A protein surface built largely from β-strands poses two chemical problems at once. Its exposed backbone amides and carbonyls need partners with the right spacing and direction, while its side chains, here a mixture of nonpolar, amide and acidic groups, each call for different company. The target in this case is a bacterial DUF2513 domain-containing protein, and the binder is a 68-residue minibinder. All structures and changes in binding described here are computed, not measured.

Target sequence: MKRDMNLIRHLLAYVEEQPAGSIVQQVTVPDGTDGPTVGEHIDLMIERRLIEGDVVDVNAPAFVIQRLTWEGHDFLQAVQNDTVWQKILGKAKDLGGSMTLEIAKELGKKYLMEIAGV

Starting binder sequence: SNNTVIIAQLSEEMSEEEFKAAFEALKKYLIENAPPEKVEASIKRAEEVVKRYKIRIEKERARKKALQ

A model of the two together, with the target as the first chain:
Amino acid sequence: MKRDMNLIRHLLAYVEEQPAGSIVQQVTVPDGTDGPTVGEHIDLMIERRLIEGDVVDVNAPAFVIQRLTWEGHDFLQAVQNDTVWQKILGKAKDLGGSMTLEIAKELGKKYLMEIAGV
Amino acid sequence: SNNTVIIAQLSEEMSEEEFKAAFEALKKYLIENAPPEKVEASIKRAEEVVKRYKIRIEKERARKKALQ
């Protein structure tokens, strides 16, 4: 499965910002993204313990997300800054177009410290 | 529409009525949008998922109450 880092960041940011009072919502995803692709990324985020959730139907499409985990919040905080994100994407390109979520998180922390002057 | 997905978000703060409303809304969406041959299976899957989180949340509430 080809990992779409923009989709992962988009979905995590969406979940973080939504109040619990909104039960069923339509979420816009990036152009060219289909339900099966979203489902594969939700499965990855569950496997990597970034979210608690489940896939219902990739063809409707429909998913259930309970919350971000501690690790999901940490990942999002490391990568949500747009300047940091562009640096991460640039490094991924230098490494052949992909990197693990663990490496992306560590680079996010590094670039945040650099911006803060630490 | 073209670039949208439905996310049902289940919260530990939801009431029994809210869990029921979440399942009914998800069921309605699946009836209208899932492939006809998969609708019944998808509704069953949605029910299993909502029930699992409801049971989990009820266990957490009971555990929290026992600590008071």

In the starting model, the binder's strand, from Val5 to Leu10, forms backbone hydrogen bonds with the target on both sides: Ile23 to Val27 along one edge and Pro61 to Ile65 along the other. The binder's first helix lies near target Val24, Ala60 and Ala62, and its second follows the target from Glu52 to Asp57. Each variant makes one replacement in the current lead, which at first is this starting design.

## Tyrosine in place of Leu26

Introducing tyrosine in place of Leu26, in the binder's first helix, is predicted to lower binding sharply. The leucine only grazes target Ala62 and Val64, whereas the tyrosine rests against Val56 and Ala62 and hydrogen-bonds to the backbone of Phe63. Elsewhere, binder Asn3 gains a bond to the backbone of target Thr33, but binder Ile6 loses its backbone bonds to Pro61 and Phe63, and binder Tyr53 its bond to Gly53. The ring seems to win its own contacts at the expense of the strand pairing.

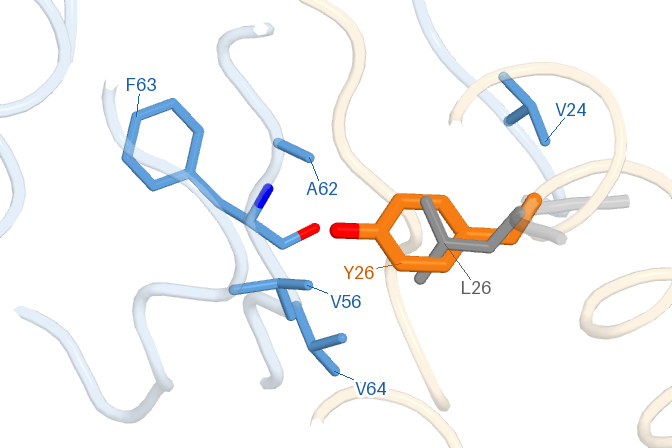
Tyrosine (orange) in place of binder Leu26 (gray), with target Val24, Val56, Ala62, Phe63 and Val64 in blue. Here and below, any dashes link polar atoms that lie close in one sampled model; the description keeps to bonds found in a majority of the models.

## Glutamine in place of Asn33

Predicted affinity with glutamine in place of Asn33, also in the first helix, is essentially unchanged. The asparagine brushes target Asn59 and Ala60, and the longer amide brushes only Ala60. Binder Tyr53 loses its hydrogen bond to target Asp54 at no evident cost. Position 33 appears peripheral enough to accept either amide, and the lead stays as it is.

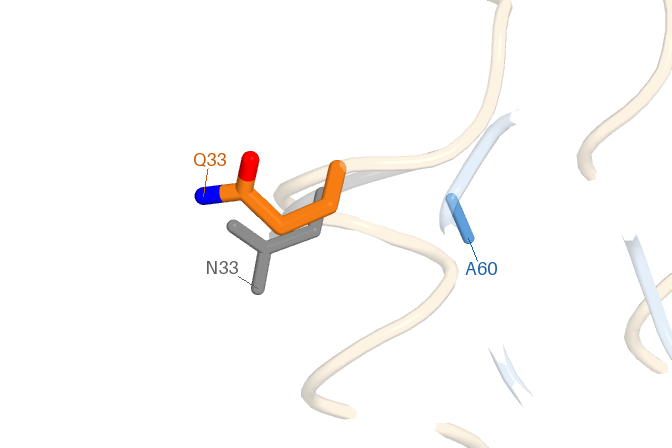
Glutamine in place of binder Asn33, beside target Ala60.

## Alanine in place of Val5

The variant with alanine in place of Val5 is expected to bind far less tightly than the current lead. The valine, in the binder's strand, pairs its backbone with target Val27 and sets its side chain among Val29, Val38, Pro61 and Phe63. With alanine, the model finds no reliable placement for the binder, so the new contacts are unknown. A likely explanation is that a lone methyl group fills too little of this nonpolar hollow and favors strand geometry less than valine does.

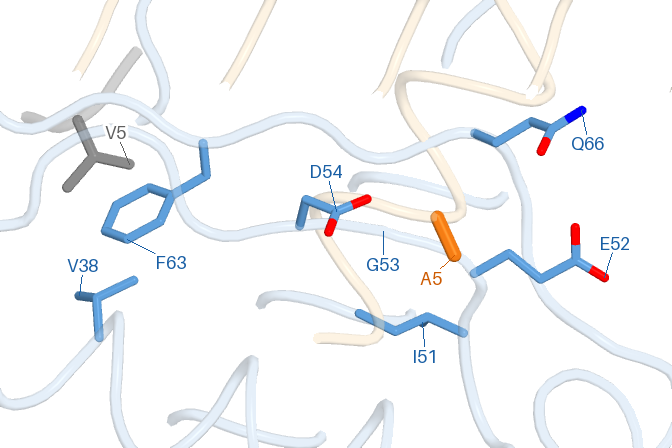
Alanine in place of binder Val5, with the variant laid onto the earlier design's pose and target residues including Val38 and Phe63 drawn.

## Glutamine in place of Arg56

Putting glutamine in place of Arg56, in the binder's second helix, should leave predicted binding intact. The arginine forms a salt bridge with target Glu52 and a hydrogen bond with Gln66; the glutamine offers a neutral hydrogen bond to Glu52 instead. Ion pairs near solvent often yield little net energy because both partners must shed water, which may be why the charge is dispensable here. The lead keeps its arginine.

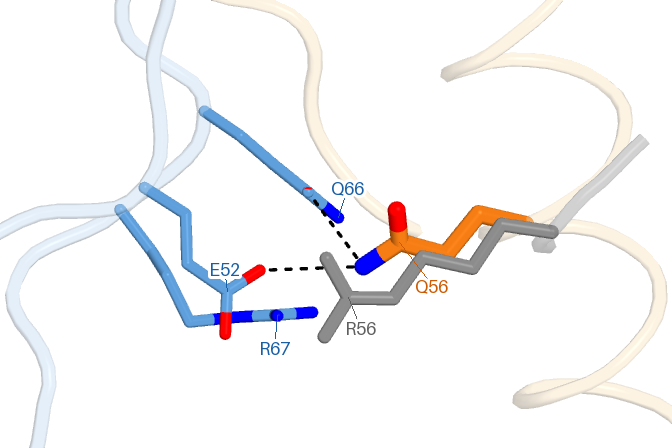
Glutamine in place of binder Arg56, with target Glu52, Gln66 and Arg67.

## Isoleucine in place of Ala46

With isoleucine in place of Ala46, computed affinity is greatly reduced. Both residues meet target Val56 from the second helix, so the added bulk finds no new partner. Farther along that helix, binder Tyr53 loses contact with target Gly53, and binder Arg56 loses its bond to Gln66. The pattern suggests that alanine permits a close approach that the larger, β-branched residue disturbs.

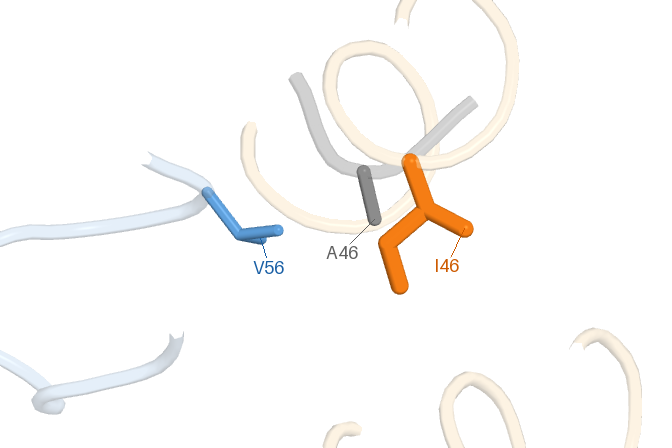
Isoleucine in place of binder Ala46, next to target Val56.

## Isoleucine in place of Arg45

The variant carrying isoleucine in place of Arg45 is predicted to bind less tightly than the current lead. From the second helix, the arginine forms a salt bridge with target Asp54, hydrogen-bonds to the backbone of Val55 and lies against Val56. Isoleucine preserves only the nonpolar contact. The loss probably reflects the missing polar interactions, although this variant cannot separate the value of the salt bridge from that of the bond to the backbone.

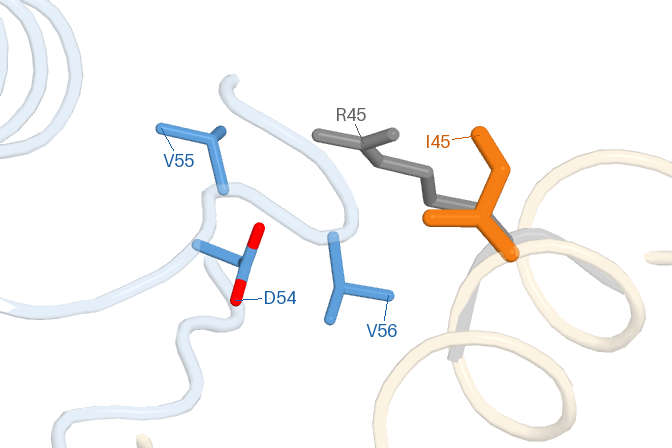
Isoleucine in place of binder Arg45, with target Asp54, Val55 and Val56.

## Tryptophan in place of Leu30

Introducing tryptophan in place of Leu30 is expected to weaken binding severely. The leucine reaches from the first helix to target Val56, which the second helix also touches. The tryptophan variant yields no dependable model of the complex. Its rigid indole may be too large for a space shared by both helices and the target, but no particular clash can be identified.

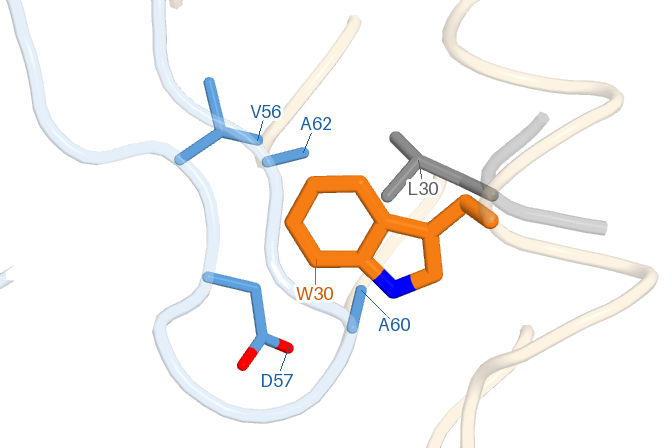
Tryptophan in place of binder Leu30, with target Val56, Asp57, Ala60 and Ala62.

## Phenylalanine in place of Leu26

Modelled affinity with phenylalanine in place of Leu26 is reduced, though less than with tyrosine. The ring turns leucine's glancing contacts into fuller ones with target Val56, Ala62 and Val64, and binder Asn3, Met14 and Tyr29 gain contacts too. Yet binder Ile6 again loses its backbone bond to target Pro61, and binder Tyr53 parts from Gly53. Both aromatic residues thus appear to disturb the surrounding fit. Phenylalanine spares the bond between binder Ile6 and target Phe63, which may explain its smaller penalty.

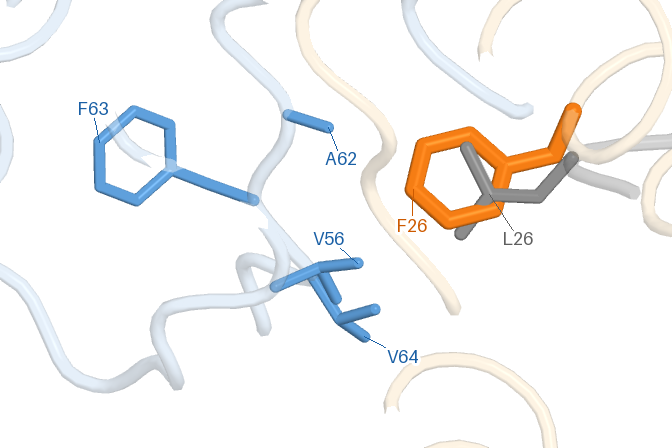
Phenylalanine in place of binder Leu26, with target Val56, Ala62, Phe63 and Val64.

## Threonine in place of Tyr53

The variant with threonine in place of Tyr53, in the second helix, is predicted to bind more tightly than the current lead. The tyrosine spreads over target Gly53, Asp54, Val64 and Gln66, hydrogen-bonding to the Gly53 backbone and to Asp54. Threonine keeps only the contacts with Val64 and Gln66. Around it, binder Val49 now reaches target Val56, and binder Arg56 gains a salt bridge with Asp54 as binder Arg45 loses its own. Removing the ring may let the helix settle more comfortably, although the contacts alone do not establish this. The variant becomes the current lead, and Thr53 is carried forward.

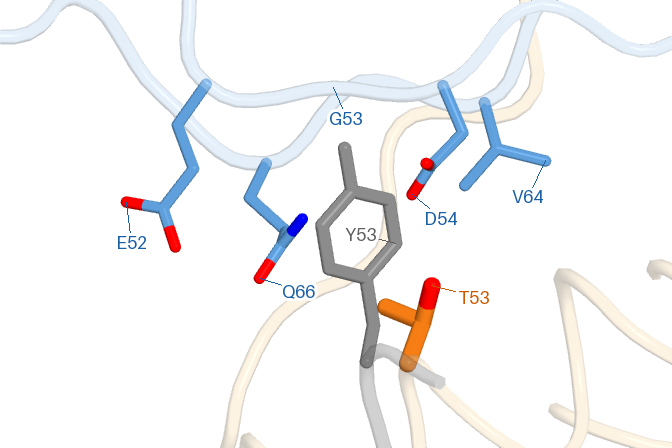
Threonine in place of binder Tyr53, with target Glu52, Gly53, Asp54, Val64 and Gln66.

## Proline in place of Val5

Placing proline at the position of Val5 is predicted to lower binding. A backbone bond to target Val27 survives, as does contact with Pro61, but the side chain leaves Phe63 for Gly35 and Val38. Binder Ile7 gains contact with target Val27, while binder Asn3 loses its backbone bond to Val29 and binder Tyr29 leaves Gln26. Proline has no amide hydrogen and restricts the backbone, so it plausibly distorts this end of the strand. As with alanine, being nonpolar does not seem to be enough.

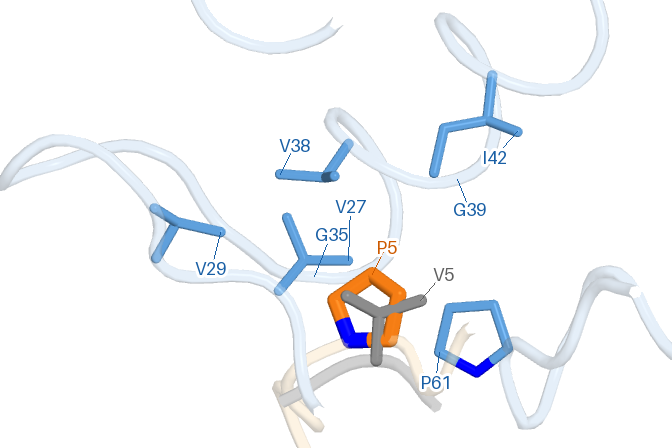
Proline in place of binder Val5, with target residues including Val27, Val29, Gly35, Val38 and Pro61.

## Tyrosine in place of Ala22

Predicted affinity after introducing tyrosine in place of Ala22 falls steeply. The alanine, in the first helix, makes only faint contact with target Val24, whereas the tyrosine presses against Ile23 and Val64. Binder Asn3 and Ile7 gain contacts, but binder Ile6 and Leu10 lose their backbone bonds to target Pro61 and Ile65, respectively, and binder Val5 leaves Phe63. As at position 26, a ring projecting from this helix seems to pry at the paired strands.

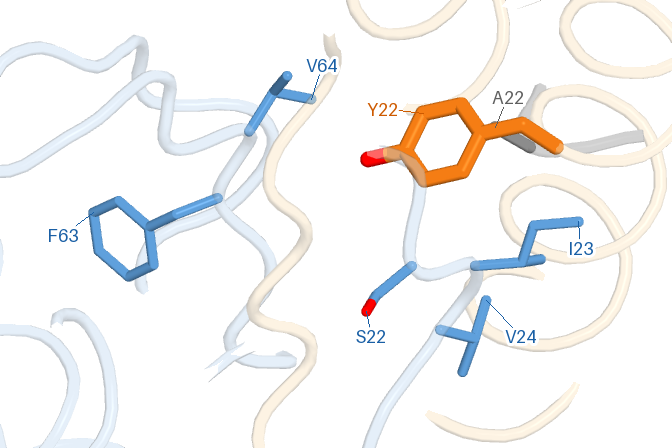
Tyrosine in place of binder Ala22, with target Ser22, Ile23, Val24, Phe63 and Val64.

## Valine in place of Ser42

The variant with valine in place of Ser42 is expected to bind much less tightly than the current lead. The serine, in the second helix, both touches target Asp57 and hydrogen-bonds to it. Valine still touches Asp57 but cannot form the bond, and a new contact between binder Ala22 and target Ile23 does not compensate. The probable cost is a carboxylate partly screened from water with no donor supplied in return.

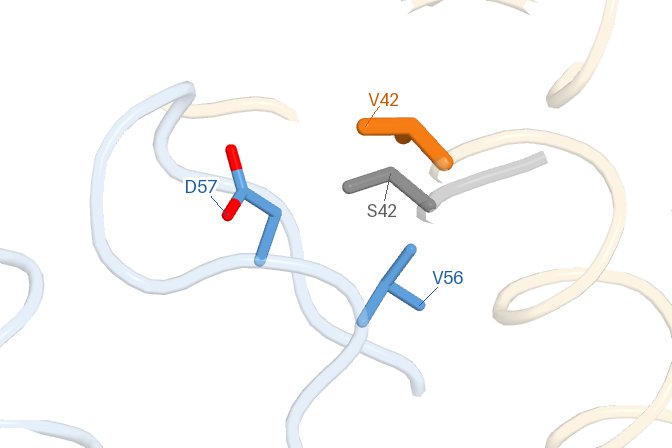
Valine in place of binder Ser42, with target Val56 and Asp57.

## Leucine in place of Thr4

Introducing leucine in place of Thr4 is predicted to lower binding substantially. The threonine lies against target Gln26 at the start of the binder's strand, and the leucine variant cannot be positioned on the target with any certainty. Threonine's β-branching suits a strand and its hydroxyl suits polar surroundings, so either property may be missed. Its modest contact does not by itself explain so large an effect.

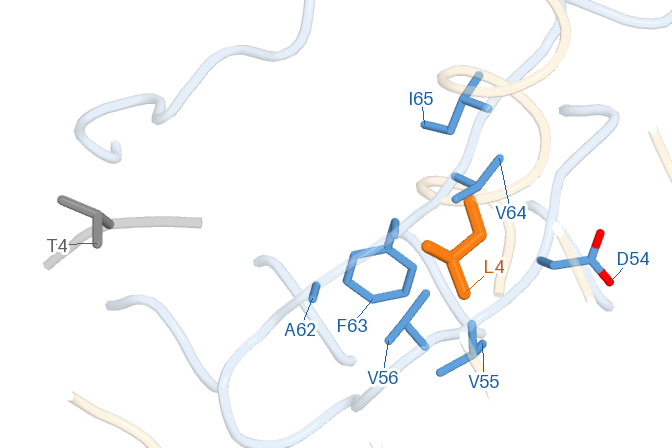
Leucine in place of binder Thr4, with the variant laid onto the earlier design's pose and target Asp54 to Val56 and Ala62 to Ile65 drawn.

## Tyrosine in place of Pro35

With tyrosine in place of Pro35, computed affinity is reduced. Either residue touches target Asn59 from the loop between the binder's helices. Binder Met14 gains contact with target Gly21, and binder Tyr29 shifts from Gln26 toward Pro61 and Ala62. Meanwhile, binder Gln9 loses a bond to the backbone of target Val15, and binder Val49 leaves Val56. These scattered changes give no clear cause, though proline's rigidity may help to set the helices in place.

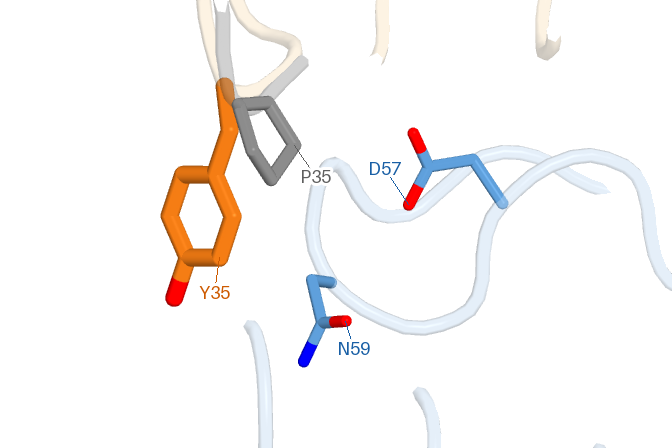
Tyrosine in place of binder Pro35, with target Asp57 and Asn59.

## Lysine in place of Arg56

The variant with lysine in place of Arg56 is predicted to bind more tightly than the current lead. In that lead, the arginine pairs with target Asp54 and hydrogen-bonds to Gln66. Lysine keeps the bond to Gln66 but lies along Glu52 and forms its salt bridge there. At a distance, binder Ala8 and Leu10 gain contacts with target Val24 and Ser22, respectively, and binder Ser11 forms a backbone bond with Gly21. Since neutral glutamine is tolerated here in the starting design, and arginine is just as positive as lysine, the gain probably comes from fit more than from charge. Lys56 is carried forward into the new lead.

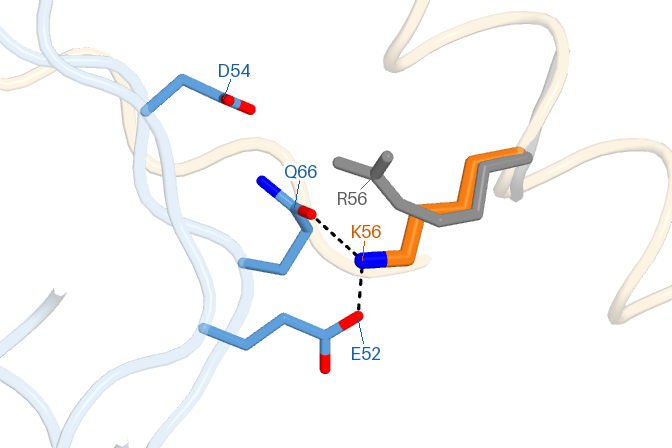
Lysine in place of binder Arg56, with target Glu52, Asp54 and Gln66.

## Leucine in place of Ile7

Putting leucine in place of Ile7 is expected to lower binding drastically. The isoleucine, midway along the binder's strand, pairs its backbone with target Gln25 and fits its side chain against Tyr14 and Ile65. No trustworthy arrangement of the complex emerges for the leucine variant. Because the two residues are isomers, shape is the likely issue: moving the branch outward changes the space the side chain occupies and weakens its preference for a strand.

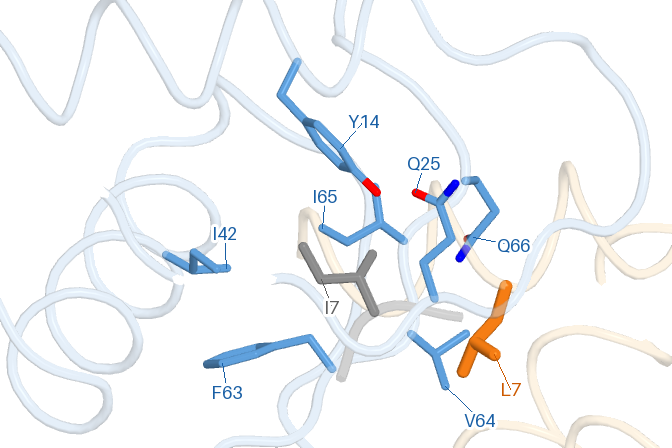
Leucine in place of binder Ile7, with the variant laid onto the earlier design's pose and target residues including Tyr14, Gln25, Ile42 and Ile65 drawn.

## The resulting design

The best design overall carries threonine in place of Tyr53 and lysine in place of Arg56. Its interface is modelled with confidence, and its predicted binding is far better than that of the starting design.

Final binder sequence: SNNTVIIAQLSEEMSEEEFKAAFEALKKYLIENAPPEKVEASIKRAEEVVKRTKIKIEKERARKKALQ

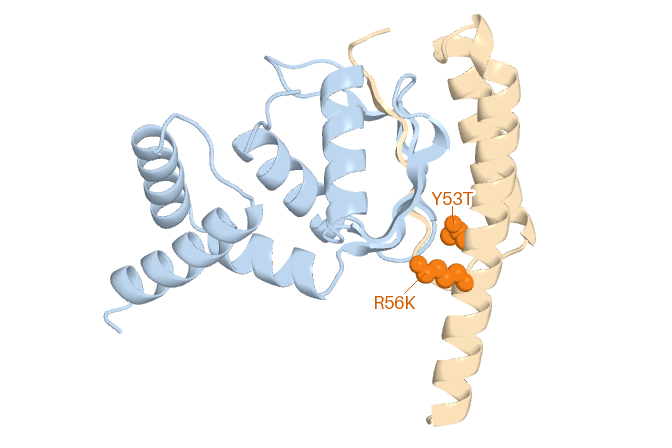
The whole final complex, with the target in pale blue, the binder in pale orange and the side chains that differ from the start, Thr53 and Lys56, as orange spheres.

## What this target wants

The predictions favor a binder whose strand pairs with the target along both edges and keeps its β-branched residues: Thr4 beside target Gln26, Val5 against Pro61 and Phe63, and Ile7 against Tyr14 and Ile65. Even conservative replacements in this strand are costly in the models.

Behind the strand, they favor restraint in size, with alanine at binder positions 22 and 46, leucine at 26 and 30, and proline in the loop at 35. Aromatic rings at 22 and 26 are best avoided, since their new contacts come with lost backbone bonds. Position 33 accepts either amide.

Along the target's acidic stretch, the predictions favor keeping polar partners: binder Ser42 for target Asp57, and binder Arg45 for the backbone of Val55. Branched hydrocarbons suit neither position. A compact threonine at binder position 53, against target Val64 and Gln66, and a lysine at 56, reaching Glu52 and Gln66, complete the preferred interface. Throughout, a side chain's own contacts appear to matter less than whether the rest of the interface can stay in place around it.